# Designing a nanobody against a bacterial cupin protein

The target is a bacterial (S)-ureidoglycine aminohydrolase cupin domain-containing protein.

Target sequence, possibly a single domain of the protein: MNISSIIPIGREGRTAFVPPLDSYQILSDSWIEQEFHSLRTRSSQVTVGYWTGEPGRVRIEPWPYTEVCVIKAGRVAVVDSDGRQREFGPGDSFIVPKGFVGEWVTLEPAAKVFIAVE

Starting nanobody, numbered sequentially along the chain: QVQLVESGGGSVQAGGSLRLSCAASGNIKDVLVMGWFRQGPGKEREGVASIDTDIGRTYYTDSVKGRFTISQDNAKNTIYLQMNSLKPEDTAMYFCAGIDYSTPYNLNKDFYTYWGRGTQVTVSS

Computed backbone of the complex, before any changes:
């Protein structure tokens, strides 16, 4: 392998994937998101990609994988079942552990790099 | 490790058909994507077709779309390349290759870890 084997993470040259809406309870009027996958292992044990989303709110019960998030643009929040929240903006990185029950909030048009580990 | 063995090469007239096979053995769970590459005389090895063996998604280089079909038989750990409407430009050594993850670059030789020894395909005018 050489330098041509390095895989950028981003949207260029990728087909947009929209996760099935039956994975979430949509709490906002709409839910708009896209994923652009750079790497996927067997049975999607690991997925690495780029995500874009429009403002909205969904409930996830539970997170089906441990997710590393690196916010590239906009602002997002994660809300637990007690209503406590944490907000993240550009340059912030965080992990949502598998089994977490709560909400994902896209506060403004946002983008992230993500790694999902099942 | 993984062993890849190609078969089905040979000589054929332009417009004819051939079917290549590649059987995988050894640690086959280390192979997610399998593909066909070819190298003509004095040319670089190029991607022809590949398949994500987990989900069945296929990829083709533009010059073979509509003529070549990649398929799999996961019970036999084997992929196939059905080559129809063959042209003299398809003359090459055809190689099977494998890698343990899927990317947007499944036709790029630089991502592949496992390689077969090749099978010759010759298409005469």
């Amino acid at each position: 392998m050489n330098i041509s084997s390095i895989i950028p993470i981003g949207r260029e040259g990728r087909t947009a994937f929209v996760p099935p809406l039956d994975s979430y309870q949509i709490l906002s009027d709409s839910w708009i998101e896209q994923e652009f996958h750079s790497l996927r292992t067997r049975s999607s044990q690991v997925t690495v990609g780029y995500w874009t989303g429009e403002p909205g709110r969904v409930r996830i019960e539970p997170w089906p994988y441990t997710e590393v998030c690196v916010i590239k643009a906009g602002r997002v929040a994660v809300v637990d079942s007690d209503g406590r929240q944490r907000e993240f903006g550009p340059g912030d990185s965080f992990i949502v552990p598998k089994g977490f029950v709560g909400e994902w909030v896209t506060l403004e048009p946002a983008a992230k790099v993500f790694i999902a580990v099942e | 490790q993984v062993q890849l063995v190609e078969s089905g090469g040979g000589s054929v007239q332009a417009g004819g058909s051939l079917r290549l096979s590649c059987a995988a053995s050894g640690n086959i769970k280390d192979v997610l994507v399998m593909g066909w590459f070819r190298q003509g005389p004095g040319k670089e090895r190029e991607g022809v077709a590949s398949i994500d063996t987990d989900i069945g998604r296929t990829y083709y280089t533009d010059s073979v779309k509509g003529r070549f079909t990649i398929s799999q038989d996961n019970a036999k750990n084997t992929i196939y390349l059905q080559m129809n409407s063959l042209k003299p430009e398809d003359t090459a050594m055809y190689f099977c290759a494998g890698i343990d993850y899927s990317t947007p670059y499944n036709l790029n030789k630089d991502f592949y870890t496992y390689w077969g020894r090749g099978t010759q395909v010759t298409v005469s005018s």

Every structure and binding outcome here comes from computation rather than experiment.

1. The first mutant carries p.Thr53Leu in the nanobody's CDR2 loop, where threonine just grazes target Arg42. Versus the starting design, which is our reference, it is predicted to bind worse, so the substitution is dropped. No reliable bound structure emerges, and so faint an original contact does not explain the loss.

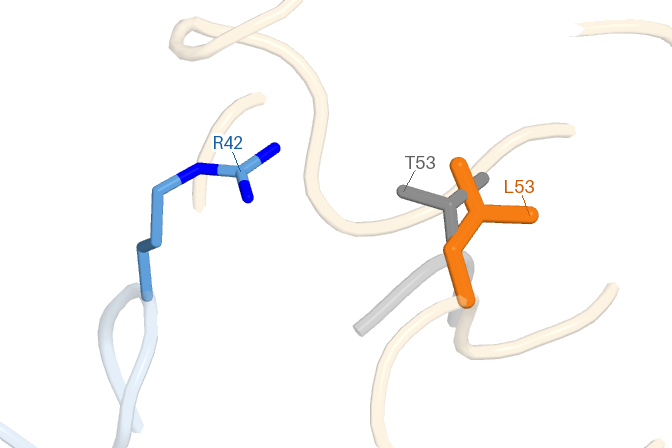
The p.Thr53Leu site beside target Arg42, with the old side chain in gray, the new one in orange and the target in blue. Each close-up shows one of several predicted models, with close polar atoms joined by dashes; the description keeps to bonds found in a majority of the models.

2. This mutant combines p.Val31Tyr, p.Asp54Trp and p.Tyr101Gly. In the reference, the Val31 backbone hydrogen-bonds to target Arg42, Asp54 forms a salt bridge with target Arg40 and a hydrogen bond to the target's Ser43 backbone, and Tyr101 rests against target Leu39. The combination greatly weakens predicted binding and is discarded. Its contacts are uncertain, but losing both an acidic partner for arginine and an aromatic packing surface is a plausible cause.

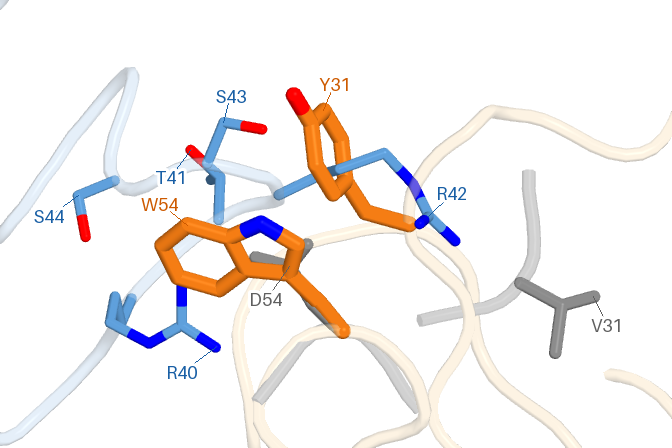
The p.Asp54Trp and p.Val31Tyr substitutions laid onto the reference pose, with target Arg40, Thr41, Arg42, Ser43 and Ser44.

3. Next come p.Val31Ile, p.Pro104Asp and p.Thr113Asp. Val31 bonds through its backbone to target Arg42, while in CDR3, Pro104 sits against target Arg14 and Ser38 and Thr113 brushes target Met1. The trio is worth a look because it is predicted to impair binding, and the reference stands. The mutant cannot be placed with confidence. Removing a rigid proline may loosen the loop, although the other substitutions could also contribute.

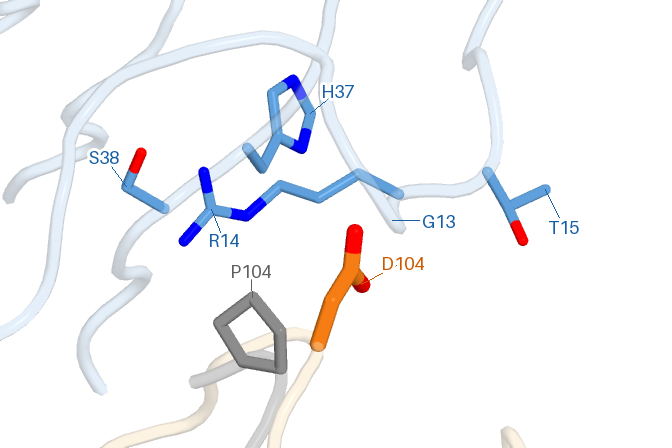
The p.Pro104Asp site among target Gly13, Arg14, Thr15, His37 and Ser38.

4. The substitution p.Ser102Tyr enlarges a CDR3 residue whose backbone hydrogen-bonds to the backbone of target Arg40. The mutant shows reduced predicted binding and is set aside. Its bound position is unresolved. Tyrosine can make the same backbone bond in principle, but the chains must approach closely, and its ring may get in the way.

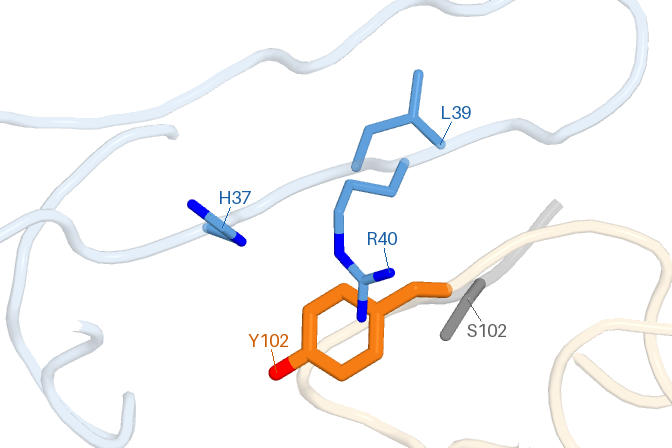
The p.Ser102Tyr site with target His37, Leu39 and Arg40.

5. With p.Phe111Ile, a branched aliphatic side chain replaces a CDR3 ring that lies against target Ser5 and Ile7. Versus the reference, the mutant is predicted to bind about equally well, and it is not adopted. Ile111 keeps the Ser5 contact but loses Ile7. Nearby, nanobody Asn108 gains a hydrogen bond to the target's Ser4 backbone, while nanobody Asp110 loses its backbone bond to Ser5. These shifts may roughly cancel.

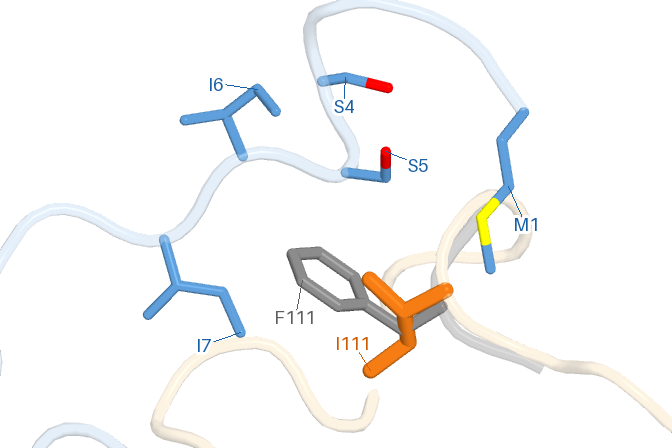
The p.Phe111Ile site with target Met1, Ser4, Ser5, Ile6 and Ile7.

6. Also in CDR3, p.Thr103Trp replaces a small residue nestled against target Ile7. It sharply weakens predicted binding and is rejected. The modelling finds no convincing arrangement for the complex. A space that suits threonine may simply be too tight for tryptophan's double ring.

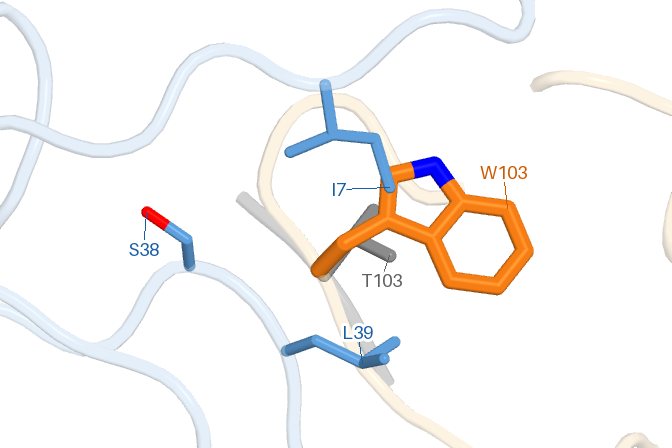
The p.Thr103Trp site with target Ile7, Ser38 and Leu39.

7. In CDR1, p.Lys29Gln removes a positive charge from a residue that only skims target Arg42. It is instructive because it hardly moves predicted binding, so Lys29 stays. Gln29 makes a backbone hydrogen bond to Arg42, but this apparently adds little, perhaps because it merely replaces a bond to water.

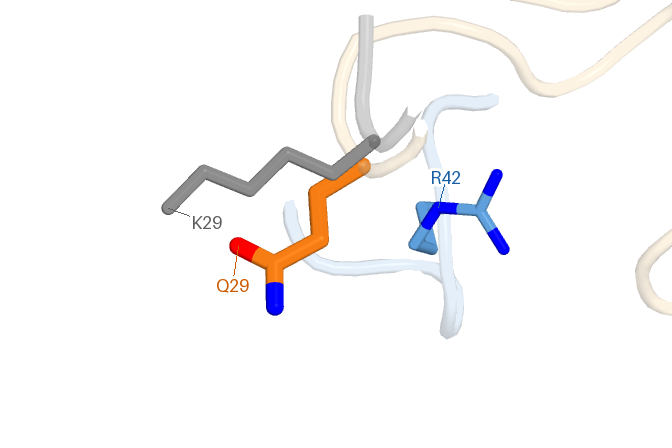
The p.Lys29Gln site beside target Arg42.

8. This mutant brings together p.Leu32Gly, p.Asp54Leu and p.Tyr101Met. Leu32 normally leans on target Thr41 and Arg42, Asp54 engages target Arg40 and Ser43, and Tyr101 meets target Leu39. The mutant shows greatly reduced binding in the prediction and goes no further. Without a dependable structure the cause is open, though glycine offers no side chain for packing and leucine cannot replace a salt bridge.

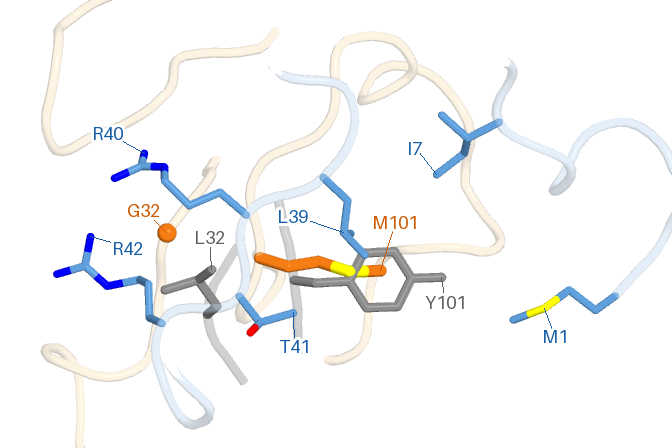
The p.Tyr101Met and p.Leu32Gly sites with target Met1, Ile7, Leu39, Arg40, Thr41 and Arg42.

9. Here the substitutions are p.Leu32Tyr, p.Arg57Leu and p.Pro104Thr. Leu32 contacts target Thr41 and Arg42, Pro104 contacts target Arg14 and Ser38, and Arg57 has no consistent partner. Versus the reference, the mutant is expected to bind far worse, and none of its substitutions is kept. Its placement is uncertain. Crowding from tyrosine or a more flexible CDR3 could be responsible, but their effects cannot be separated.

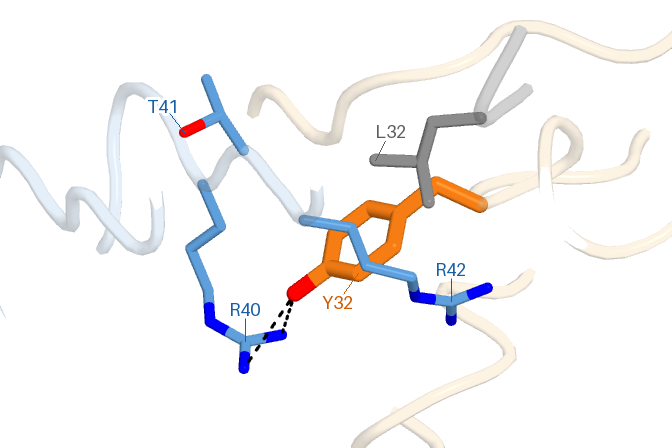
The p.Leu32Tyr site with target Arg40, Thr41 and Arg42.

10. On its own, p.Arg57His changes a CDR2 residue that makes no lasting contact with the target. It has essentially no effect on predicted binding, and the reference is unchanged. Histidine finds no steady partner either, which suggests that this position lies outside the working interface.

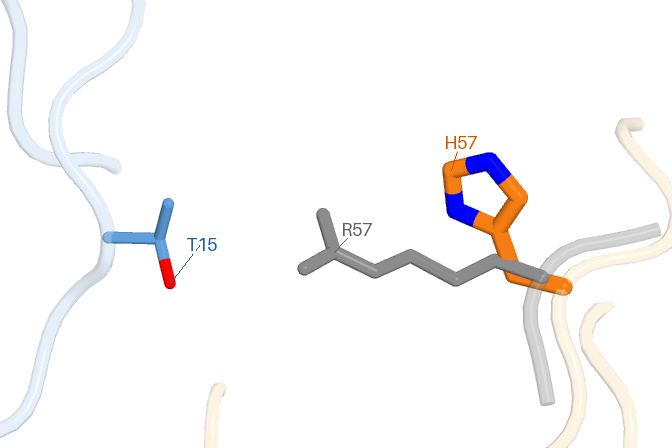
The p.Arg57His site with target Thr15.

11. The next mutant joins p.Asp54Gln, p.Ser102Glu and p.Phe111Ile. Asp54 bonds to target Arg40 and Ser43, Ser102 pairs with the backbone of that same arginine, and Phe111 covers target Ser5 and Ile7. The set deserves attention because it is predicted to impair binding severely, and it is dropped. No trustworthy complex emerges. Since p.Phe111Ile is about neutral alone, suspicion falls on the lost charge at nanobody position 54, the longer acidic side chain at 102, or both.

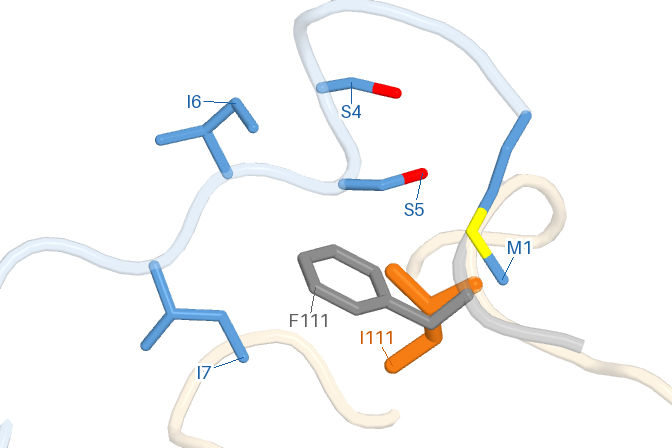
This mutant's p.Phe111Ile site with target Met1, Ser4, Ser5, Ile6 and Ile7.

12. This mutant combines p.Asp30Asn, p.Thr53Leu and p.Phe111Leu. Asp30 has no steady target contact, Thr53 grazes target Arg42, and Phe111 lies against target Ser5 and Ile7. The mutant shows greatly improved predicted binding and becomes the new reference. Asn30 and Leu53 touch Arg42 only lightly, while Leu111 keeps both Ser5 and Ile7. Elsewhere in the nanobody, Asp54 gains a salt bridge with target Arg42, Leu32 gains packing against target Arg40, and Asn108 bonds to the target's Ser4 backbone, although Asp110 loses its backbone bond to Ser5. The Asn108 and Asp110 shifts also occur with the neutral p.Phe111Ile, so a better fit around the arginines is the likelier explanation. No single substitution can take the credit, and because p.Thr53Leu is unfavorable alone, its effect either depends on context or is outweighed here.

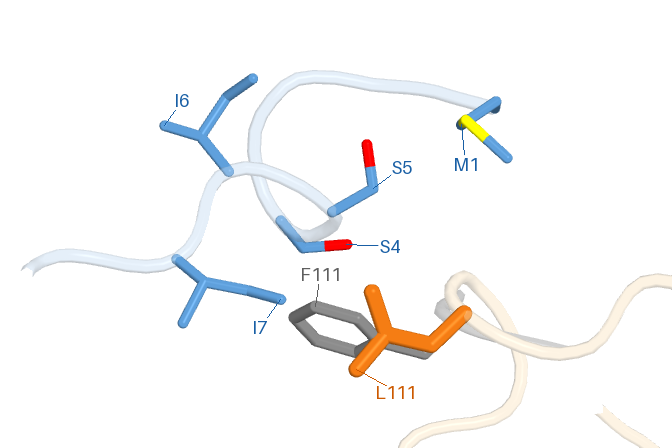
The p.Phe111Leu site with target Met1, Ser4, Ser5, Ile6 and Ile7.

13. On this new background, p.Ile55Thr puts a smaller, polar side chain at a CDR2 position in glancing contact with target Arg40. Versus the reference, it is predicted to bind about equally well, so Ile55 stays. Threonine touches Arg40 just as lightly, suggesting that little depends on isoleucine's hydrophobic bulk here.

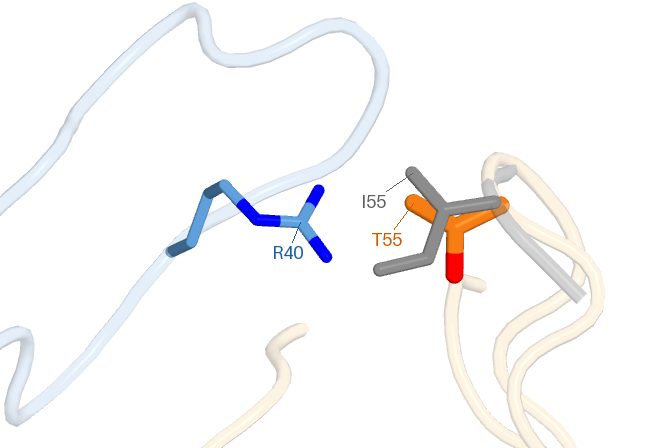
The p.Ile55Thr site beside target Arg40.

14. In CDR3, p.Asp110His replaces an acidic residue that hydrogen-bonds to target Ser4. The substitution improves predicted binding and joins the reference. His110 gives up the Ser4 bond, but it hydrogen-bonds to target Asn2, packs against it, and restores the backbone bond to target Ser5. The imidazole ring probably suits this polar, uncharged patch by offering both a flat surface and hydrogen-bonding nitrogens.

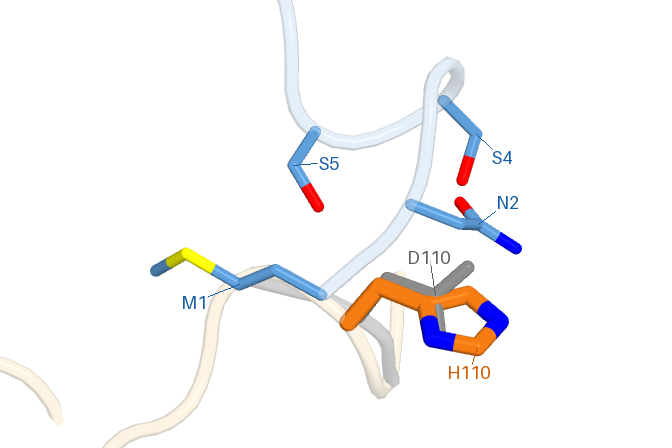
The p.Asp110His site with target Met1, Asn2, Ser4 and Ser5.

15. This mutant carries p.Asp54Asn, p.Ile55Arg and p.Tyr105Arg. In the reference, Asp54 forms salt bridges with target Arg40 and Arg42 and bonds to the target's Ser43 backbone. Ile55 brushes Arg40, and Tyr105 rests on target Ile7 while hydrogen-bonding to target Arg14. The combination is worth a look because it is predicted to impair binding heavily, and it is not kept. Its contacts cannot be assigned reliably, but removing a negative charge and adding positive ones opposite the target's arginines probably turns attraction into repulsion.

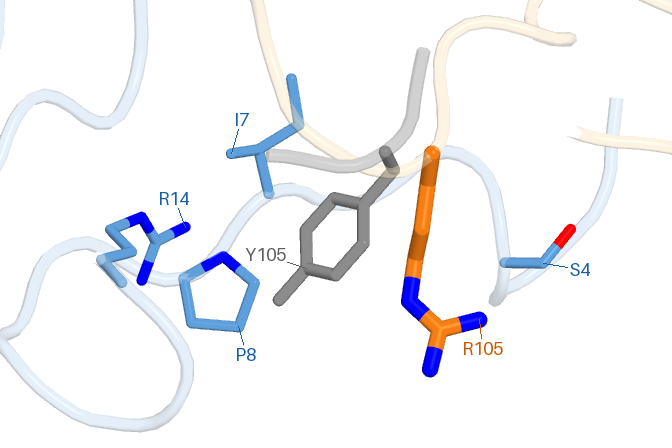
The p.Tyr105Arg site with target Ser4, Ile7, Pro8 and Arg14.

The best design overall is mutant 14, which carries p.Asp30Asn, p.Thr53Leu, p.Asp110His and p.Phe111Leu. It is predicted to bind far better than the starting nanobody, with moderate confidence in the modelled interface.

Final sequence: QVQLVESGGGSVQAGGSLRLSCAASGNIKNVLVMGWFRQGPGKEREGVASIDLDIGRTYYTDSVKGRFTISQDNAKNTIYLQMNSLKPEDTAMYFCAGIDYSTPYNLNKHLYTYWGRGTQVTVSS

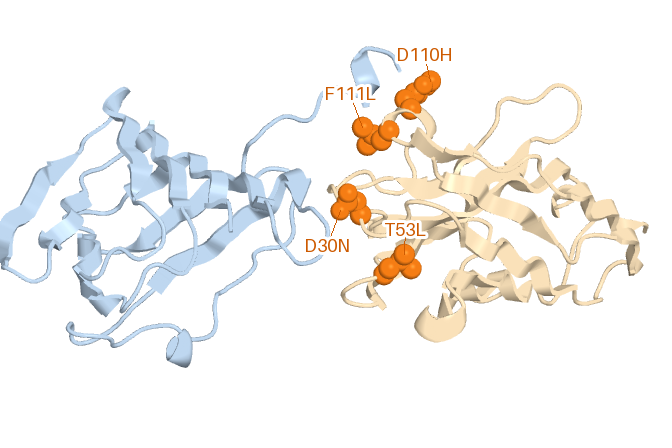
The whole final complex, with the target in pale blue, the nanobody in pale orange and the side chains that differ from the start as orange spheres.

What does this target want from a binder? Around its Arg40 and Arg42, the predictions favor acidic side chains at nanobody positions 52 and 54, supported by Leu32 packing and backbone hydrogen bonds from Val31 and Ser102. In CDR3, they favor keeping positions 102 and 103 small. The best design also retains Tyr101 against target Leu39 and Thr41, Pro104 against target Arg14 and Ser38, and Tyr105 against target Ile7 and Arg14, though these are only ever changed alongside other residues.

At the target's N-terminal end, the predictions favor histidine over aspartate at nanobody position 110, flanked by a hydrogen-bonding Asn108 and a hydrophobic residue such as leucine at 111. Nanobody positions 29, 55 and 57 tolerate the single substitutions tried, without gain. The predictions argue against large aromatics at 102 or 103, and against combinations that remove Asp54, replace Leu32 or Pro104, or bring positive charge toward the target's arginines.